Side-chain replacements in a nanobody against a DUF3293 domain protein

The target was a DUF3293 domain-containing protein from Actinomycetota.

Target sequence: MASAYGSDEIWEVFDDSIVRIRVAPERWITYGVDPCPYPEPLFGVTGWNPGEERPLDDNERANDRLAERLRAEGIEHVDAVGSAPDHSWSEPGFVLIGTDRATALRLAREFGQLAIHEMTRGRLGVVKTGITTPDAE

Starting nanobody: QVQLQESGGGLVQAGGSLRLSCAVSGITFDRATLYWYRQAPGKQRELVAIILRNGEAKYADSAKGRFTISRDNTKNTVYLQMDNLKPEDTAVYYCNALRRGVHYWGQGTQVTVSS

Co-folded model of the target and the binder:
Amino acid sequence: MASAYGSDEIWEVFDDSIVRIRVAPERWITYGVDPCPYPEPLFGVTGWNPGEERPLDDNERANDRLAERLRAEGIEHVDAVGSAPDHSWSEPGFVLIGTDRATALRLAREFGQLAIHEMTRGRLGVVKTGITTPDAE
Amino acid sequence: QVQLQESGGGLVQAGGSLRLSCAVSGITFDRATLYWYRQAPGKQRELVAIILRNGEAKYADSAKGRFTISRDNTKNTVYLQMDNLKPEDTAVYYCNALRRGVHYWGQGTQVTVSS
């Protein structure tokens, strides 16, 4: 994942990714594989690696800020992890519950993210935020 | 119409081998991630192996060193070579393909390992 930032390859990485969702303190599911208890549509949003790989501490602080923003806006959310199918890379984030695409896109843009995931009917869709990297232009 | 059809299951003695096949149609096979899952009676379905588009493979701990996942993009087929089989490998084995955010499932093939 990190090596694809700054190129069109990143879109294939997003298309091939999976999302695991925390459904209980010690239980995670894979969206589209396991039953999901949350009402759809669901949105995956992260503060991790905004358009480029970032240091771990920066990523953790960004996710803390995103979580604080979600709480401040009253948006229900649970922990989630976007990853490669084989888990060779992982990006912690959140699944937003009971909100809409426009809200998820707004938050993702504020956190510099290239895409969000939209989850409906077992499909993990990629929705572009419209943010580009300087190298991609 | 997406179709995944497993074959190659059956009854085998402990220590034996089986090769499972899964023929896939209706998706762009060479861009899909392929999986084998299994489900034993009374247990949750579990991941056995993954093979990525570029041919890289990963295995659950229970399968490492005994099972080999492979793919043939000219035949749109994914395989699971299972060696040194044990009674605890008894399960229905499911083929799964991930393409563009959707998981597609086969109907499963029974593997029974007798002691």
């Amino acid at each position: 994942m990190a090596s694809a930032y700054g190129s069109d390859e990143i879109w294939e990485v997003f298309d091939d990714s999976i999302v695991r969702i925390r459904v209980a303190p010690e239980r995670w599911i894979t969206y589209g594989v396991d039953p999901c208890p949350y009402p759809e549509p669901l949105f995956g949003v992260t503060g991790w690696n905004p358009g480029e790989e970032r240091p771990l501490d920066d990523n953790e602080r960004a996710n803390d800020r995103l979580a604080e923003r979600l709480r401040a806006e009253g948006i229900e959310h649970v922990d989630a992890v976007g990853s490669a199918p084989d888990h060779s890379w992982s990006e912690p984030g959140f699944v937003l519950i009971g909100t809409d695409r426009a809200t998820a896109l707004r938050l993702a843009r504020e956190f510099g993210q290239l895409a969000i995931h939209e989850m409906t009917r077992g499909r993990l869709g990629v929705v572009k935020t419209g943010i580009t990297t300087p190298d991609a232009e | 119409q997406v179709q995944l059809q497993e074959s190659g299951g059956g009854l085998v003695q402990a220590g034996g081998s089986l090769r499972l096949s899964c023929a896939v149609s209706g998706i762009t096979f060479d861009r899909a991630t392929l999986y084998w899952y299994r489900q034993a009676p009374g247990k949750q379905r579990e991941l056995v192996a993954i093979i990525l588009r570029n041919g890289e493979a990963k295995y659950a701990d229970s399968a490492k060193g005994r099972f080999t996942i492979s793919r043939d993009n000219t035949k749109n087929t994914v395989y699971l070579q299972m060696d040194n089989l044990k009674p605890e490998d008894t399960a229905v084995y499911y083929c799964n393909a991930l393409r563009r955010g959707v998981h597609y499932w086969g109907q499963g093939t029974q593997v029974t390992v007798s002691s």

The site included the target's acidic helical residues Glu12, Asp15 and Asp16, strand residues Ile18, Arg123 and Leu124, and loops containing Tyr31 to Val33, Pro85, Asp86 and Gly122. Numbering is sequential along each chain, with no antibody scheme. All structures and binding outcomes were computed, and none was measured. Each round was compared with the template, meaning the best design so far, and every replacement was in the binder.

Round 1. The predicted affinity of the Leu98Phe + Gly101Ala variant came out far behind the template's. In CDR3, Leu98 had grazed the target's Asp16, Ser17, Ile18 and Pro85, while Gly101 had formed a backbone-to-backbone hydrogen bond with target Leu124. The variant could not be placed reliably. Added bulk may have disturbed this close approach.

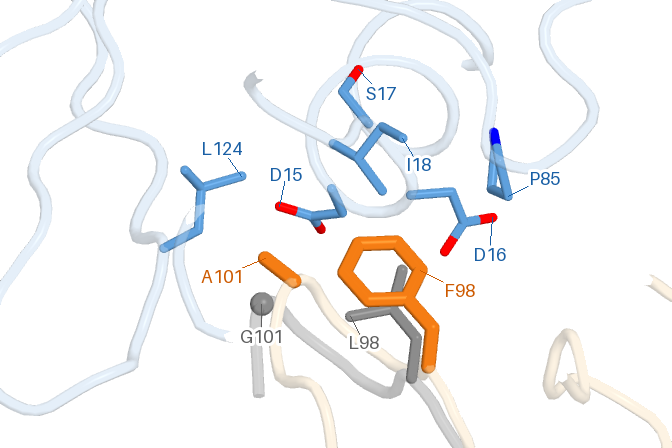
Leu98Phe + Gly101Ala near target Asp16, Ile18, Pro85 and Leu124, with old side chains in gray, new ones in orange and target residues in blue. In every panel, a dashed line is a polar contact in that particular model; the text counts only contacts that most of the models share.

Round 2. Leu52Tyr + Arg53Lys was expected to weaken the complex greatly. In CDR2, Leu52 had rested against the target's Pro85 and Asp86, and Arg53 had formed salt bridges with its Glu12 and Asp16. No dependable binding arrangement emerged. Lysine kept the positive charge, so the bulky tyrosine was the likelier cause.

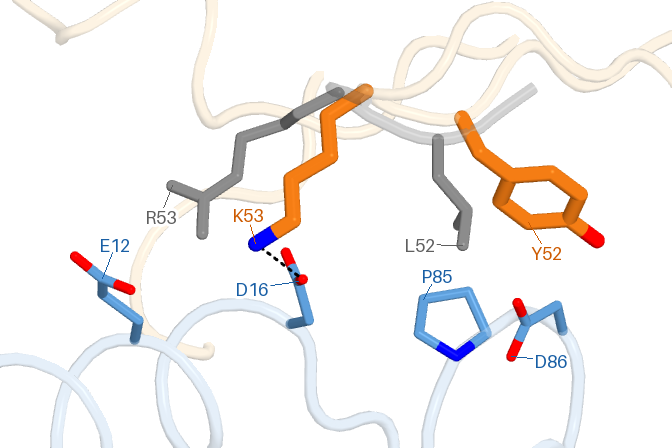
Leu52Tyr + Arg53Lys beside target Glu12, Asp16, Pro85 and Asp86.

Round 3. With Tyr35Arg + Val102Phe applied, predicted binding went down. Tyr35 in CDR1 had lightly touched the target's Ile18 and Pro85, and Val102 in CDR3 had leaned on its Arg123. The variant's position was uncertain. A charge beside nonpolar residues or a rigid ring at 102 could each have been responsible.

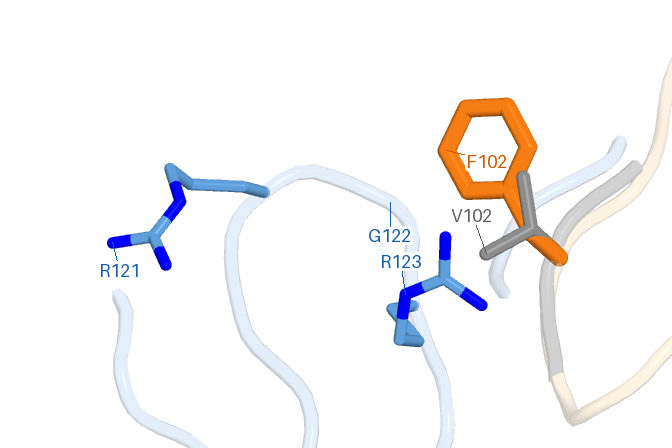
Val102Phe beside target Arg121, Gly122 and Arg123.

Round 4. Making Arg100Glu + His103Ser sent modelled binding sharply down. In CDR3, Arg100 had formed a salt bridge with target Asp15, and His103 had covered target Gly32 and Val33. No trustworthy complex was obtained. Glutamate would probably have been repelled by Asp15, and serine offered little surface in place of the ring.

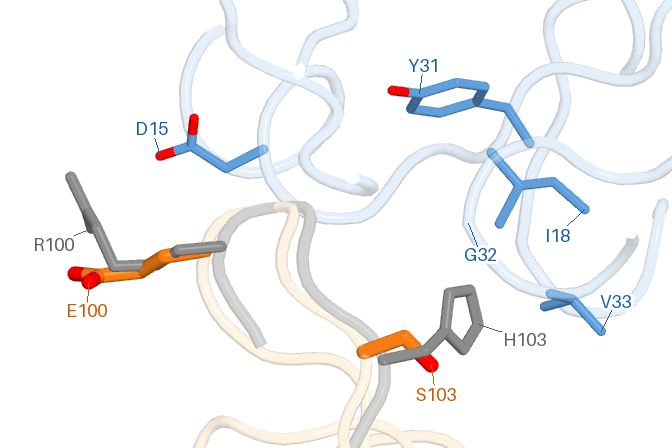
Arg100Glu + His103Ser laid onto the earlier design's pose, near target Asp15, Gly32 and Val33.

Round 5. The model said Arg100Lys + Gly101Arg weakened the interface severely. The template's salt bridge to target Asp15 and backbone bond to target Leu124 could not be followed, because the variant had no reliable placement. Lysine conserved the charge at 100, whereas arginine put a long side chain where there had been none, plausibly the greater disruption.

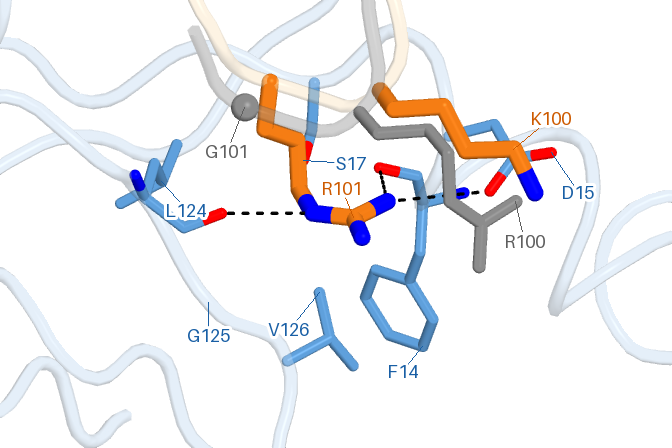
Arg100Lys + Gly101Arg near target Phe14, Asp15, Ser17 and Leu124.

Round 6. Lys58Asn + Arg100Asn presumably left the binder about on par with the template in predicted binding. Asn58 in CDR2 still lay against target Asp86 but lost the lysine's salt bridge. Asn100 exchanged the salt bridge with target Asp15 for a backbone hydrogen bond to target Arg123, and framework Arg45 gained a salt bridge with target Asp34. Either the lost pairs mattered little or the new contacts compensated. The template was kept.

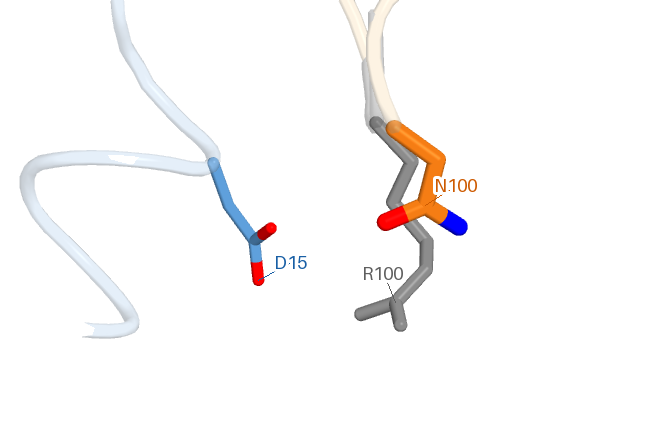
Arg100Asn beside target Asp15.

Round 7. The predicted affinity of Leu52Met + Arg100Lys came out ahead, and this variant became the template. Met52 lay against the target's Pro85 and Asp86, as leucine had. Lys100 gave up the salt bridge and only skimmed target Asp15, Asp16, Arg123 and Leu124, while the binder's Arg99 gained a salt bridge with Asp16. Flexible methionine may have fitted the proline better, or the new charge pair may have helped. The result also pointed to Gly101Arg as the problem in round 5.

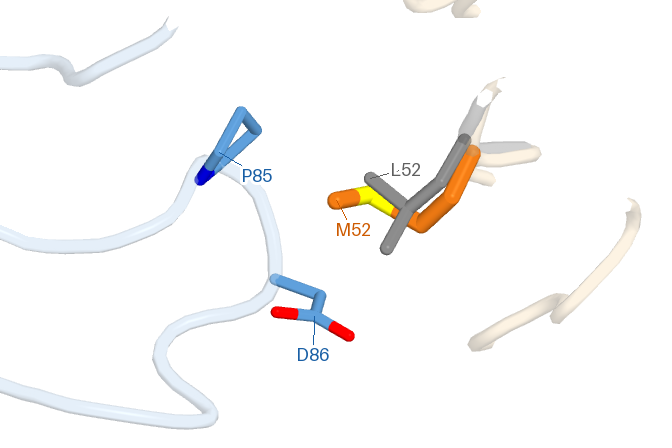
Leu52Met against target Pro85 and Asp86.

Round 8. Ile50Val + Val102Thr was expected to leave the complex essentially unchanged. In CDR2, Ile50 had brushed the target's Pro85 and Asp86, and the smaller valine settled against Asp86. Thr102 made lighter contact with target Arg123 than valine had, while Lys100 gained a backbone hydrogen bond to that residue. These small shifts may have cancelled, and neither replacement was kept.

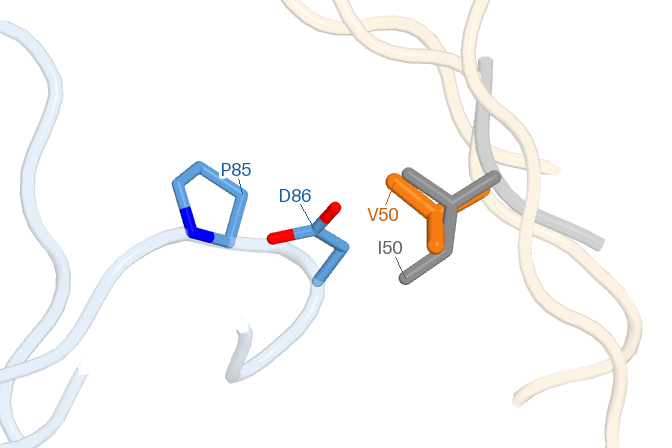
Ile50Val near target Pro85 and Asp86.

Round 9. When Lys100Arg + His103Trp was applied, computed binding fell steeply. Arg100 restored the salt bridge with target Asp15. Trp103 kept histidine's contacts with target Gly32 and Val33, reached Ile18 and Thr30, and hydrogen-bonded to the backbone of Tyr31. The contacts did not explain the loss, since the interface looked richer.

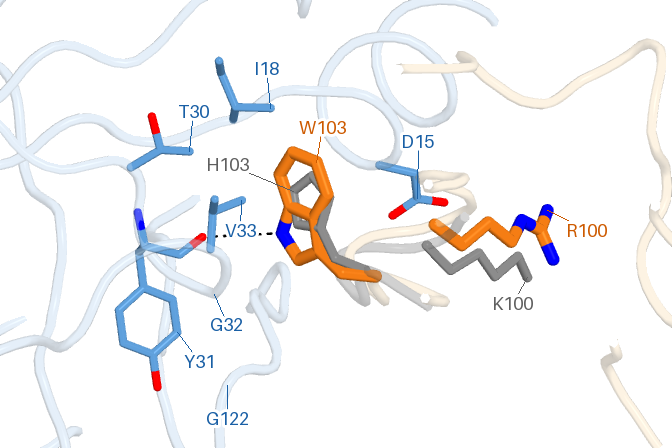
Lys100Arg + His103Trp near target Asp15, Ile18 and Thr30 to Val33.

Round 10. Making Arg53His + His103Met lowered predicted binding greatly, and the model found no convincing arrangement. Histidine is shorter than arginine and mostly neutral, so it was unlikely to sustain the salt bridges with target Glu12 and Asp16. Methionine also removed the flat ring that had lain over target Gly32 and Val33.

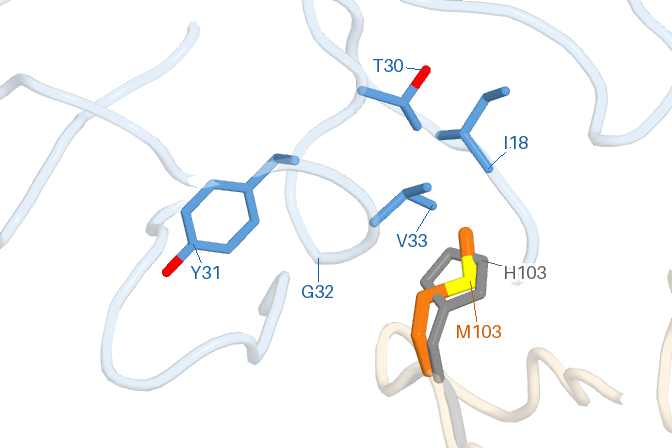
His103Met near target Ile18 and Thr30 to Val33.

Round 11. The model said Arg31Lys + Glu56Ser strengthened the interface, and both replacements entered the template. In CDR1, Lys31 lost arginine's salt bridge with target Glu12 and only grazed Glu12 and Asp16. In CDR2, Glu56 had held a negative charge close to target Asp86, which neutral Ser56 merely brushed. Relief of that repulsion was the natural explanation, although it was not tested alone.

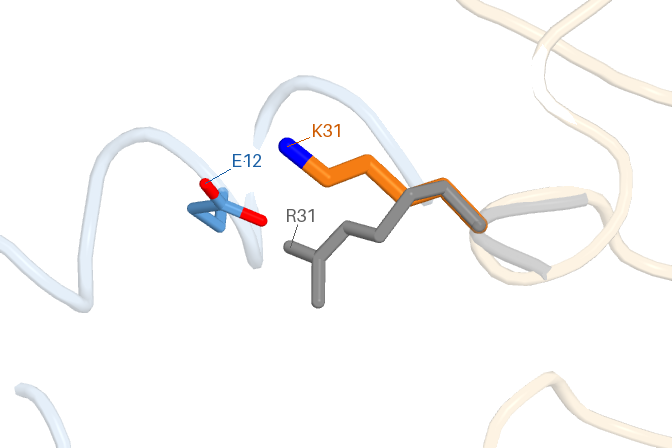
Arg31Lys beside target Glu12.

Round 12. Met52Phe + His103Tyr presumably made the binder far inferior to the template in modelled binding. Met52 had fitted against the target's Pro85 and Asp86, and His103 against its Gly32 and Val33, but the variant could not be positioned with confidence. Either larger ring may have caused crowding, and the one at 52 echoed round 2.

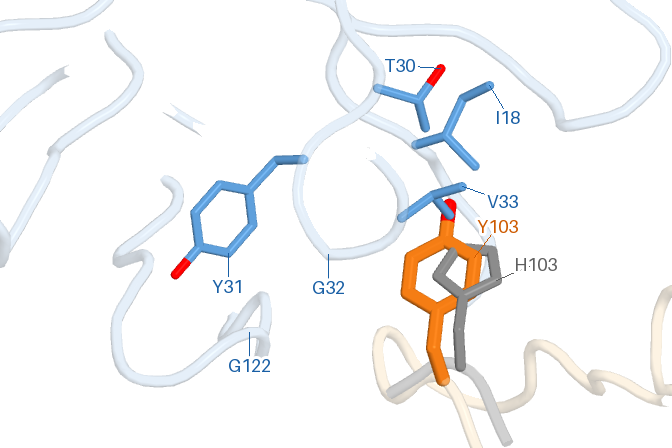
His103Tyr near target Ile18, Thr30 to Val33 and Gly122.

Round 13. The predicted affinity of Ser56Ile + Leu98Phe came out behind the template's. Ile56 touched target Asp86 as lightly as serine had. Phe98 pressed on target Asp16, Ser17 and Ile18, which leucine had only skimmed, and the binder's Lys58 lost a hydrogen bond to the Asp86 backbone. A nonpolar ring against partly polar surface may have been a poor match. That this variant still docked suggested Gly101Ala had contributed to the outcome of round 1.

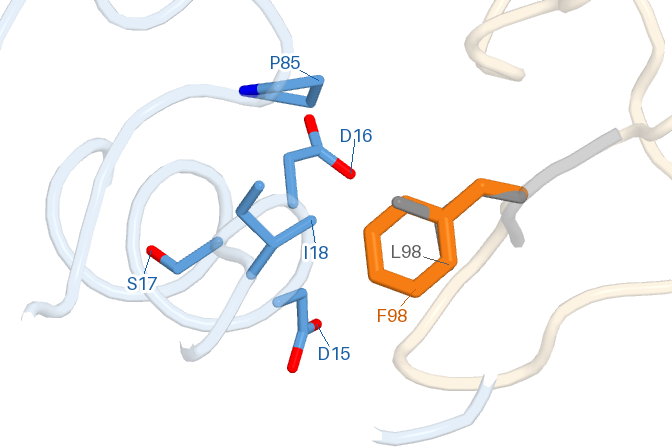
Leu98Phe near target Asp15, Asp16, Ser17, Ile18 and Pro85.

Round 14. Arg53Lys + Val102Leu was expected to strengthen the complex, and it became the template. Lys53 preserved the salt bridges with target Glu12 and Asp16, while Leu102 extended valine's contact with target Arg123 to Gly122. The gain came although Lys58 lost its bond to the target's Asp86 backbone and framework Trp105 lost its packing against target Val33. Leucine's longer reach may have helped, and the tolerated lysine cast further suspicion on Tyr52 in round 2.

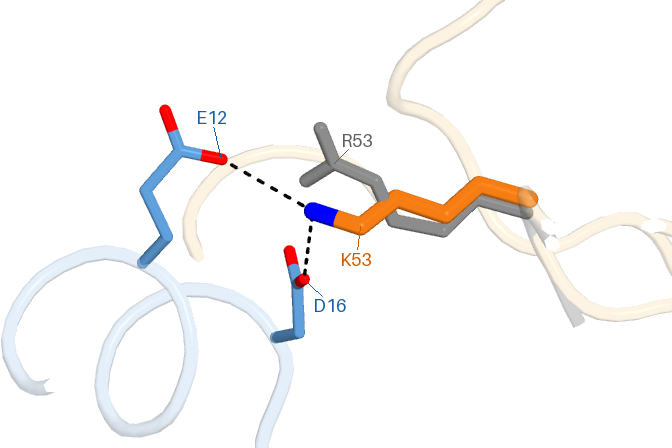
Arg53Lys beside target Glu12 and Asp16.

Round 15. With Leu102Val + His103Phe applied, modelled binding went down. Val102 retained contact with target Arg123 but no longer reached Gly122. Phe103 covered target Gly32 and Val33, as histidine had, and added Thr30. The shorter side chain at 102 or the loss of histidine's polar ring could have accounted for the decline.

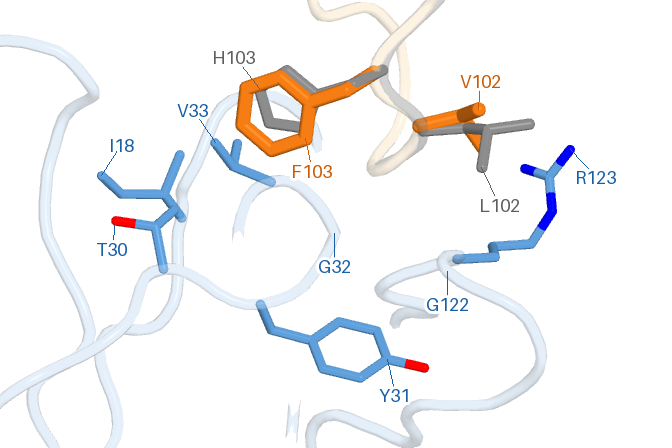
Leu102Val + His103Phe near target Thr30, Gly32, Val33, Gly122 and Arg123.

Round 16. Making Met52Thr + Gly101Trp cut predicted binding drastically and left no credible docked structure. Short, polar threonine probably could not reproduce methionine's contact with the target's Pro85 and Asp86. Tryptophan placed the largest side chain where glycine had let the binder's backbone bond to target Leu124.

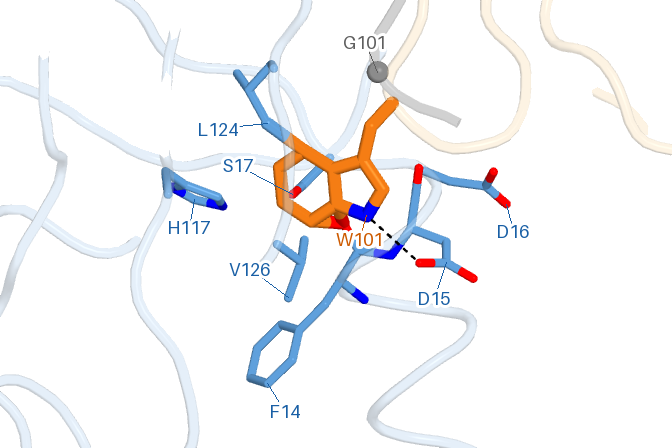
Gly101Trp near target Phe14, Asp15, His117, Leu124 and Val126.

Round 17. The model said Leu102Asp + His103Phe weakened the interface greatly. Asp102 stayed against target Arg123 and formed a salt bridge with it, but lost Gly122. Phe103 lay over target Gly32 and Val33, like histidine. This variant differed from round 15 only at 102 and fared worse, so aspartate appeared less suitable than valine. The salt bridge may not have repaid the cost of taking a charge out of water.

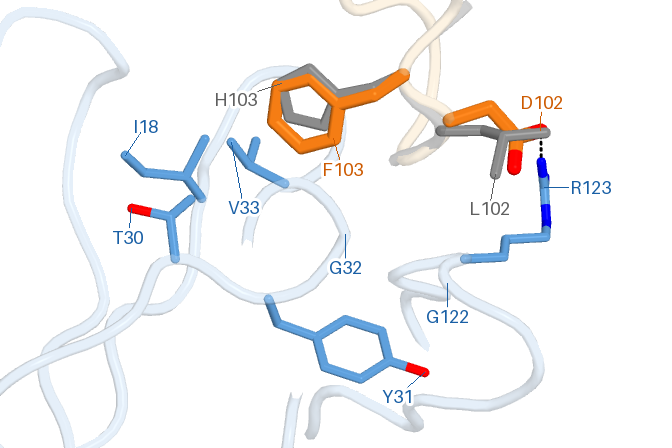
Leu102Asp + His103Phe near target Gly32, Val33, Gly122 and Arg123.

Round 18. Gly101His + Leu102Ile presumably left the binder far inferior to the template in predicted binding. Gly101 had bonded to the backbone of target Leu124, and Leu102 had covered target Gly122 and Arg123. The variant gave no reliable geometry. Isoleucine was a modest change, so a side chain at 101 was again the stronger suspect.

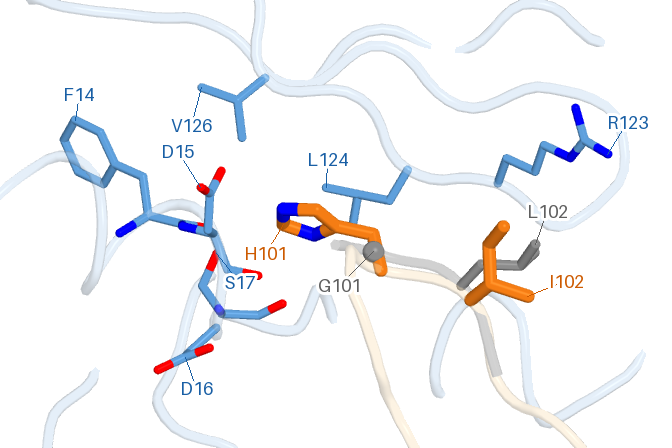
Gly101His + Leu102Ile near target Phe14, Asp15, Arg123 and Leu124.

The best design was that of round 14, carrying Arg31Lys + Leu52Met + Arg53Lys + Glu56Ser + Arg100Lys + Val102Leu. Its interface was modelled with confidence, and its predicted binding was far better than the starting nanobody's.

Final sequence: QVQLQESGGGLVQAGGSLRLSCAVSGITFDKATLYWYRQAPGKQRELVAIIMKNGSAKYADSAKGRFTISRDNTKNTVYLQMDNLKPEDTAVYYCNALRKGLHYWGQGTQVTVSS

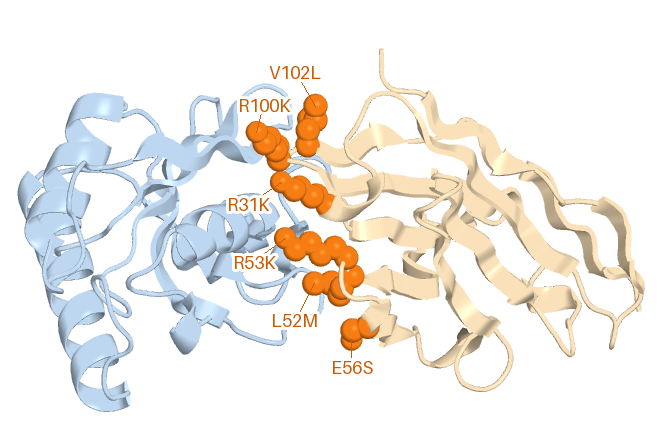
The whole final complex, with the target in pale blue, the binder in pale orange and side chains that differ from the start as orange spheres.

Because replacements came in pairs, most single-position preferences remained inferences. In CDR3, the predictions favored Gly101, with its backbone bonded to target Leu124, as every variant with a side chain there lost its reliable placement. Beside it they favored Lys100, making a backbone hydrogen bond to target Arg123, an aliphatic leucine at 102 against target Gly122 and Arg123, and His103 over target Gly32 and Val33. No variant that replaced this histidine matched its template.

Elsewhere, the predictions favored a flexible, nonpolar methionine at 52 against target Pro85 and Asp86, with the binder's Thr33 also resting on Pro85. They favored a long, positive side chain at 53 for target Glu12 and Asp16, and a small neutral residue at 56 near target Asp86. They disfavored variants with aromatic rings at 52, 98 or 102, or acidic residues at 100 or 102. Extra contacts were an unreliable guide, since some variants gained a salt bridge and fell in predicted binding while others gave one up and rose.